Biochemist: How does a nanobody grip a patch of mammalian galectin where tryptophan, methionine and phenylalanine lie among acidic and basic side chains? Covering the greasy groups displaces water, but any polar group buried with them needs a new partner.

The galectin sequence is: VEATQPIQVGMSIYIQGVASEHMKRFFVNFEVGHGQGADVAFHFNPRFDGWDKVVLNSKQNGSWGNEERKMSMPFRKGAAFELVFMVLTEHFKVYANGQHLFDFSHRFSAFQRVDLVEIHGDVTLSYVQI

The starting nanobody is: QVQLVESGGGLVQAGGSLRLSCGASGTSFIINPMGWYRQASGKQRELVASINQYGYPNYADSVKGRFTISRDNAKNTVYLQMNSLKPEDTAVYYCKAGIDIGDRGAEYWGQGTQVTVSS

Here is the predicted structure of the unmutated complex.
């Protein structure tokens, strides 16, 4: 699922869905531009590939930055979830199922030019609002 | 301070059983995942089994059906029941746990416990 819209400070991205019974991974990308090779200001990537973790990163000029992690996993296979990404001056603020999960500091000024939110992986989305 | 304390290793004859335990101590926190890796002499460390905070286990193919991982969240403890042991299960077994400290998480390792399966 892709949503094309400029993303600016003060906005919130609201996502509701259900994780697959067989979920291995999904991600939410905040991208600058469209198409192949777009920079990713914020990559949010829950993984269930044998060792659960939530991977956080960015991608600039085709290269991934330093990986950060959260080990708390708010998503359960087969369960409904709610995600909120608030775009604030210093960071993205992320809530999962009504609880604050982490803040992700902006790594590049390019976050101000994010115009695409991509959601991909082993989830079924019921609602996305930008 | 986070500490992983392992127990239960030792020497056992082929076909025998051992139960490994690993407790996490320190301040109260959600630990996810917990599990076991092993490293045989001259080989790379490999995942044996893991279990998430909701009780979903995952196993390496080489141990499936013989080993059972479980956890007791009230005690922050993970267990590995190892049955039908074979000489090729001989390795140092390491406890691993994912733990968030503040806004970010890290993975922590125990010091390891030797399991030796004699023929």

Structural biologist: Every structure and outcome here is a computed prediction, and none is a measurement. Numbering runs sequentially along each chain, without an antibody scheme.

Biochemist: What does N58K do in CDR2?

Structural biologist: Predicted binding is essentially unchanged, so the parent sequence stays. Asn58 rests against galectin Gly50, whereas lysine hydrogen-bonds to the Phe48 and Gly50 backbone and pairs with Asp52. Hydrogen bonds from binder Ser50 and Asn52 disappear, perhaps cancelling the gain.

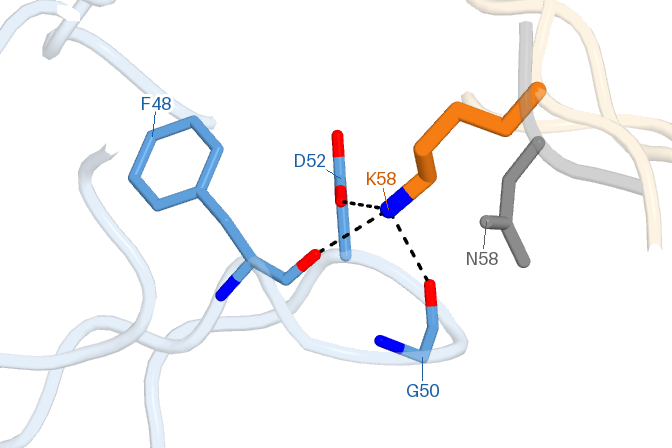
N58K near galectin Phe48, Gly50 and Asp52, with the old side chain gray, the new orange and target residues blue. These views use one predicted model apiece and draw its polar contacts as dashes; some don't hold up in repeat predictions, and the text doesn't count them.

Biochemist: And N52Y, in the same loop?

Structural biologist: Predicted binding is about the same, and Asn52 stays. Tyrosine keeps the hydrogen bond to galectin Asp52, adding packing and a bond to its backbone, but binder Asn32 and Tyr54 lose contacts.

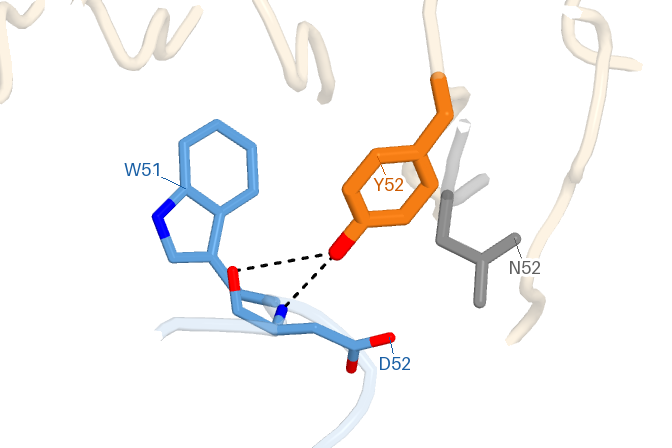
N52Y beside galectin Trp51 and Asp52.

Biochemist: What about N52H+D100Y?

Structural biologist: This mutant is predicted to bind far more weakly, with no reliable placement. In the parent sequence, Asn52 bonds to galectin Asp52, while CDR3's Asp100 pairs with galectin Lys70 and bonds to the Met71 and Ser72 backbone. Either substitution could be responsible.

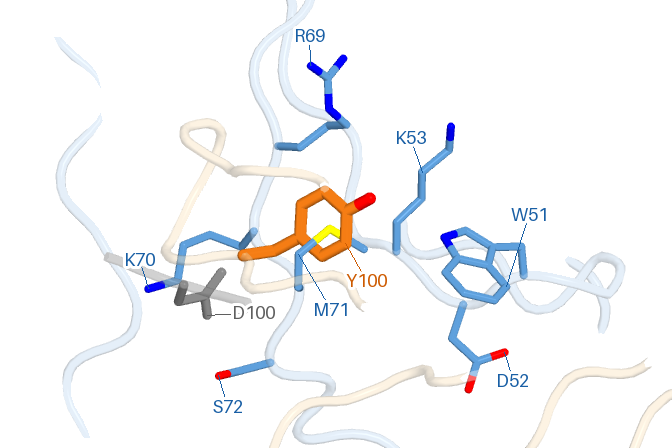
D100Y overlaid on the parent pose, near galectin Lys70, Met71 and Ser72.

Biochemist: How does K96I+R104D fare in CDR3?

Structural biologist: Predicted binding is greatly reduced. Isoleucine, like lysine, lies against galectin Trp51. Arg104 touches galectin Leu56, pairs with Glu68 and bonds to the target's Asp103 backbone; aspartate trades all that for a salt bridge to Arg69. That looks costly, though the two effects aren't separated.

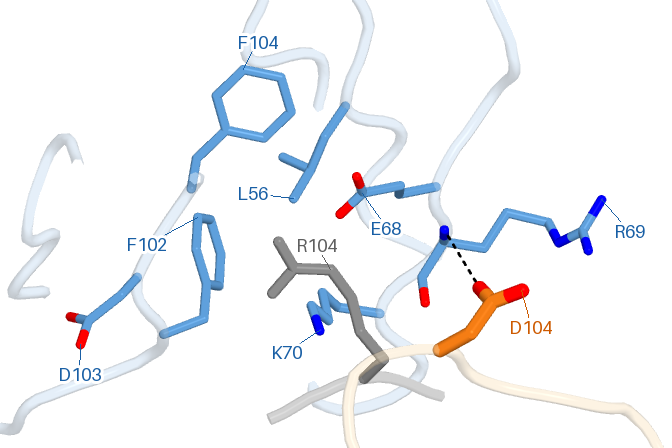
R104D among galectin Leu56, Glu68, Arg69 and Asp103.

Biochemist: And E107K?

Structural biologist: It is predicted to bind much more weakly, and its position becomes uncertain. Glu107 in CDR3 hydrogen-bonds to galectin Trp51 and touches Met71. Lysine cannot accept that bond and may be repelled by galectin Lys53.

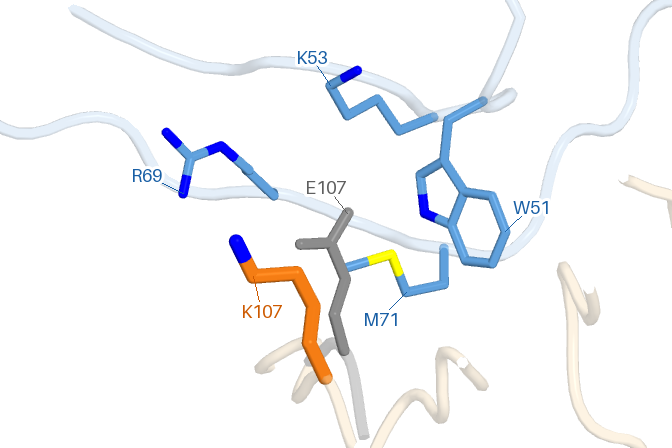
E107K near galectin Trp51, Lys53, Arg69 and Met71.

Biochemist: What happens with K96M?

Structural biologist: Predicted binding is reduced. Methionine still meets galectin Trp51, but binder Asn32, Ser50 and Asn58 lose contacts. Lysine may offer something beyond its greasy stem.

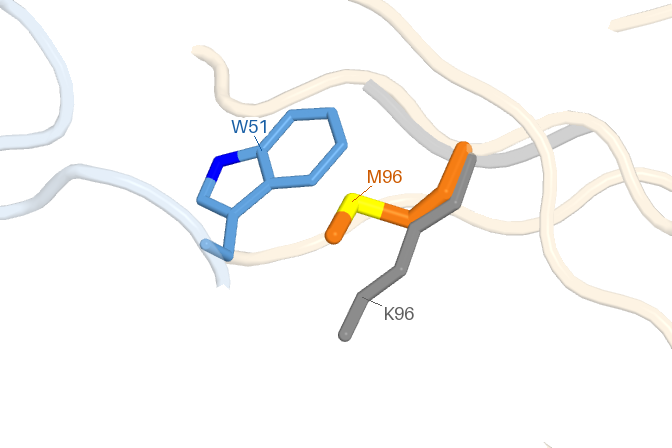
K96M beside galectin Trp51.

Biochemist: And with E107P?

Structural biologist: The mutant is predicted to bind more weakly. Proline loses the hydrogen bond to galectin Trp51 and only grazes Met71. Since it adds no positive charge, the glutamate's own interactions seem to matter.

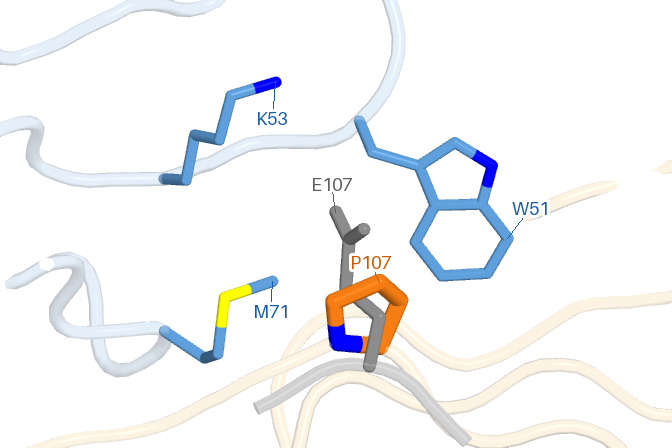
E107P near galectin Trp51, Lys53 and Met71.

Biochemist: What does N32Q+P33I do in CDR1?

Structural biologist: It is predicted to bind more tightly and becomes the parent sequence. Gln32 lies against galectin Met71 and Ser72, replacing asparagine's bond to the Met71 backbone. Ile33 keeps proline's contact with galectin Trp51, though not with Asp52. Binder Glu107 gains a salt bridge to galectin Lys53, while some CDR2 contacts go. A closer fit may explain the gain, but neither substitution can take sole credit.

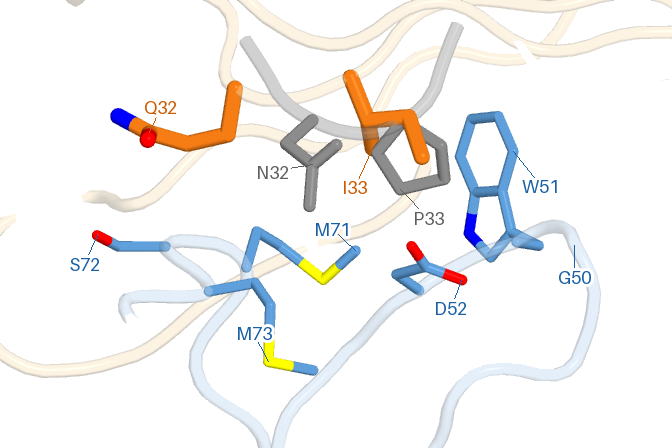
N32Q+P33I near galectin Trp51, Asp52, Met71 and Ser72.

Biochemist: How about I99L in CDR3?

Structural biologist: Predicted binding is reduced. Both isomers only brush galectin Met71, yet binder Arg104 loses its hold on galectin Leu56 and Glu68. Isoleucine's branching may help shape the loop.

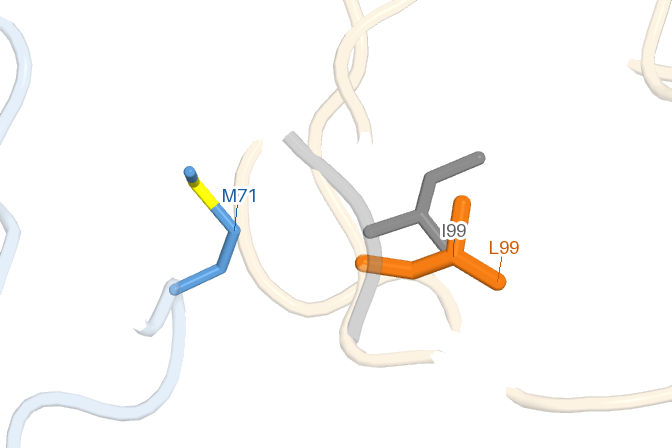
I99L beside galectin Met71.

Biochemist: And A106Y, further along?

Structural biologist: Predicted binding is improved, and Tyr106 joins the parent sequence. Alanine scarcely reaches galectin Met71, and tyrosine only skims Arg69 and Met71, so the contacts don't explain the gain.

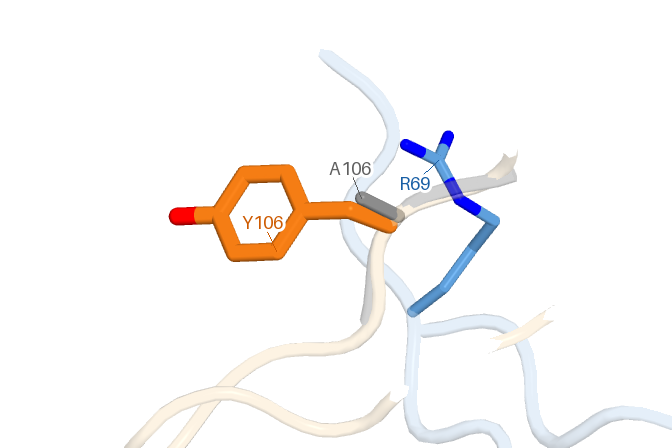
A106Y beside galectin Arg69.

Biochemist: What does D100I do?

Structural biologist: This mutant is predicted to bind far more weakly, without a dependable pose. Isoleucine's side chain can supply neither the salt bridge to galectin Lys70 nor the hydrogen bonds to Met71 and Ser72, which suggests that this polar network is an anchor.

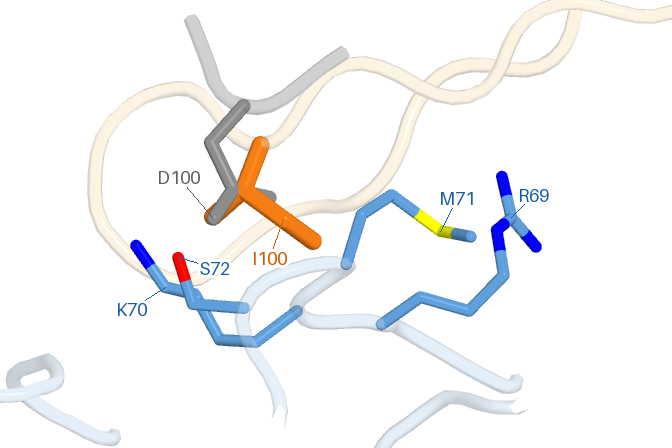
D100I overlaid on the parent pose, near galectin Arg69, Lys70, Met71 and Ser72.

Biochemist: And A97L+G98M?

Structural biologist: Predicted binding is sharply reduced, and no convincing complex emerges. Both small CDR3 residues sit at the edge of galectin Trp51, with Gly98 also near Met71. Larger side chains might crowd that space or distort the loop.

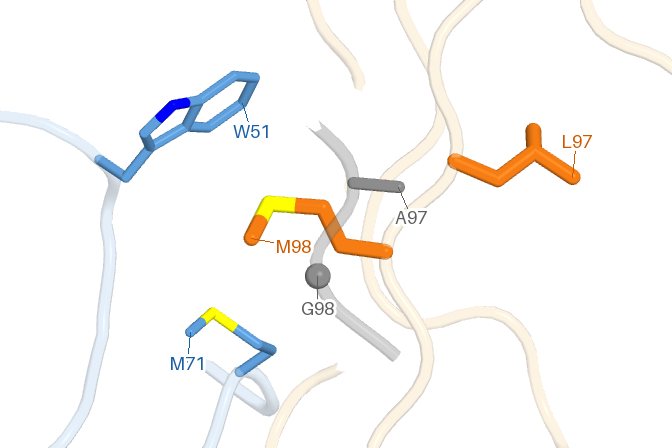
A97L+G98M near galectin Trp51 and Met71.

Biochemist: What about Q32N+G102D?

Structural biologist: It is predicted to bind more weakly. Asn32 touches galectin Met71 and Ser72 but lacks the hydrogen bond to Ser72 that glutamine makes in the current parent sequence. In CDR3, Gly102 grazes galectin Lys70, while aspartate finds no stable partner. Binder Arg104 also loses galectin Glu68. The blame could lie with either substitution.

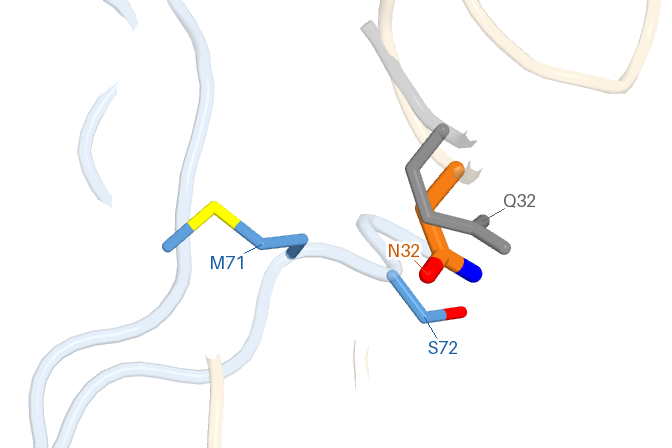
Q32N beside galectin Met71 and Ser72.

Biochemist: How does A97G fare?

Structural biologist: Predicted binding is reduced. Both residues make only glancing contact with galectin Trp51, so the interface offers no clear reason. Glycine might loosen the base of CDR3.

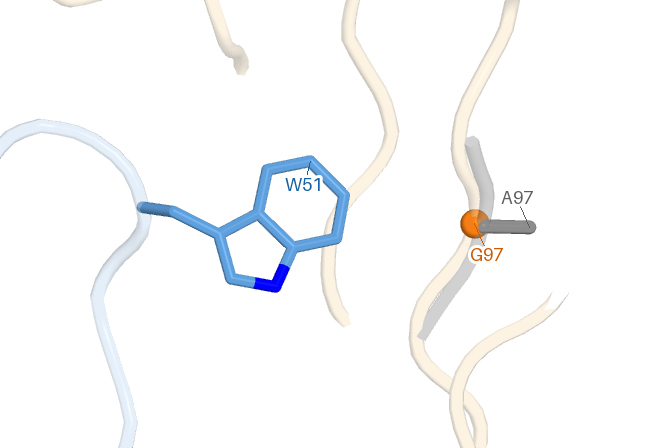
A97G beside galectin Trp51.

Biochemist: And D100S+R104Y?

Structural biologist: The pair is predicted to bind much more weakly. Ser100 keeps only a bond to the galectin Met71 backbone, and Tyr104 merely brushes Lys70. The salt bridges to galectin Lys70 and Glu68 vanish, as does binder Glu107's to Lys53, and together these losses plausibly explain the drop.

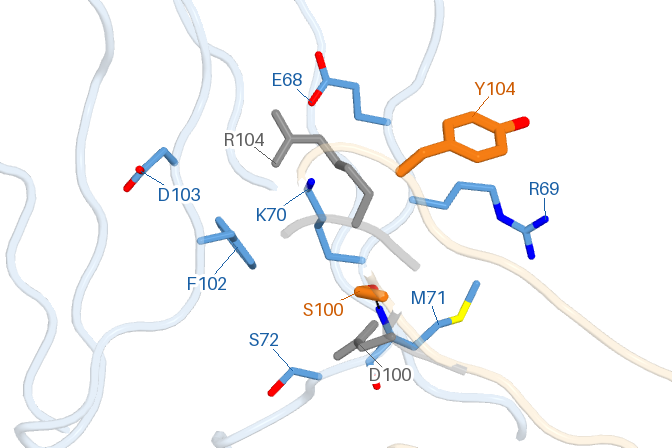
D100S+R104Y near galectin Glu68, Lys70, Met71 and Ser72.

Biochemist: What happens with D103I?

Structural biologist: Predicted binding is reduced. The binder's Asp103, in CDR3, lies against galectin Phe102 and bonds to the backbone of the target's own Asp103, despite their like charges. Isoleucine removes that repulsion but loses both contacts, bonding through its backbone to galectin Lys70 instead. Binder Asp100 also loses its salt bridge.

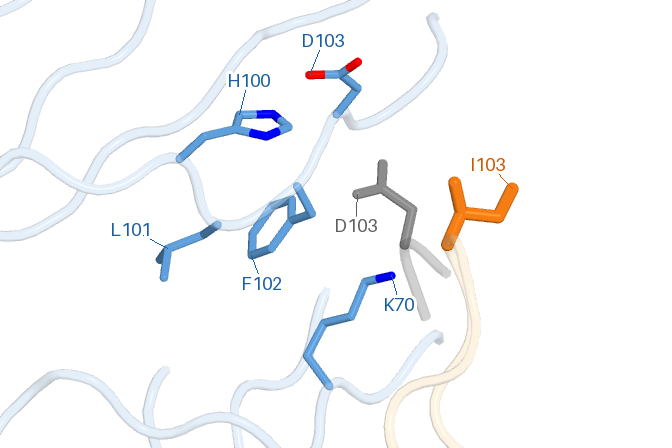
D103I near galectin Lys70, Phe102 and Asp103.

Biochemist: And D103M?

Structural biologist: It too is predicted to bind more weakly. Methionine settles against galectin His100 and Phe102, but neither it nor binder Arg104 bonds to the target's Asp103 backbone. Both mutants suggest that aspartate's hydrogen bond outweighs the nearby like charge.

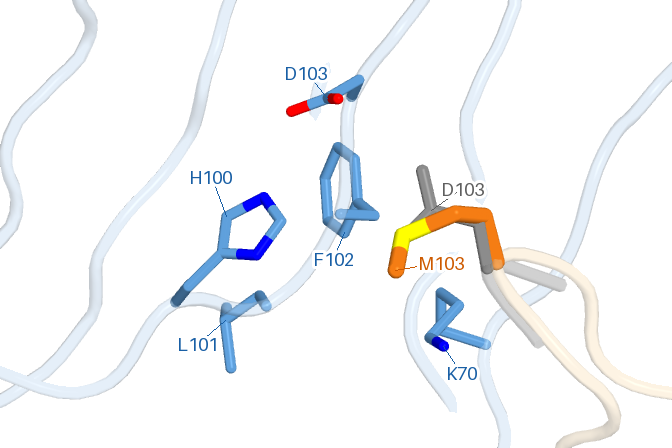
D103M near galectin His100, Phe102 and Asp103.

Biochemist: Which design comes out best overall?

Structural biologist: The one carrying N32Q+P33I+A106Y, which is predicted to bind more tightly than the start and has a confidently modelled interface.

Its sequence is: QVQLVESGGGLVQAGGSLRLSCGASGTSFIIQIMGWYRQASGKQRELVASINQYGYPNYADSVKGRFTISRDNAKNTVYLQMNSLKPEDTAVYYCKAGIDIGDRGYEYWGQGTQVTVSS

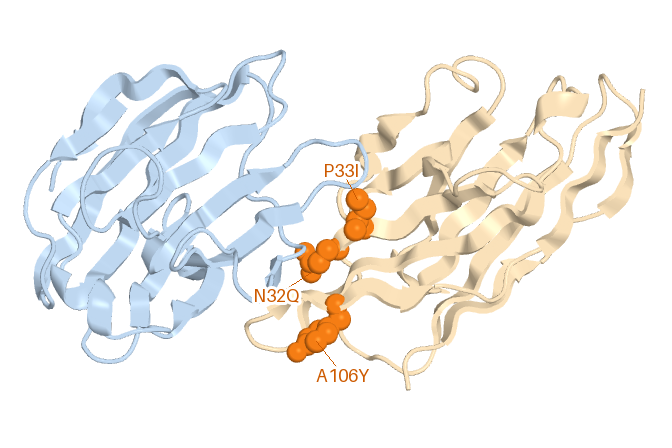
The final complex, with galectin pale blue, the nanobody pale orange and the N32Q+P33I+A106Y side chains as orange spheres.

Biochemist: So what does this galectin want from a binder?

Structural biologist: The predictions favor surrounding galectin Trp51 with binder Ile33, Tyr37, Ser50 and Lys96, while Glu107 accepts its hydrogen bond. They also favor matched charges along CDR3: Asp100 for galectin Lys70, Arg104 for galectin Glu68 and Glu107 for galectin Lys53. The target's exposed backbone finds hydrogen-bond partners in binder Asp100, Asp103, Arg104 and Gly105.

On the nanobody, Gln32 and Ile33 are favored as a pair, and Ala97, Ile99 and Tyr106 are preferred despite little direct contact. The predictions argue against enlarging positions 97 and 98 together, reversing CDR3's charges or trading them for hydrophobic side chains, even where a like charge sits close by.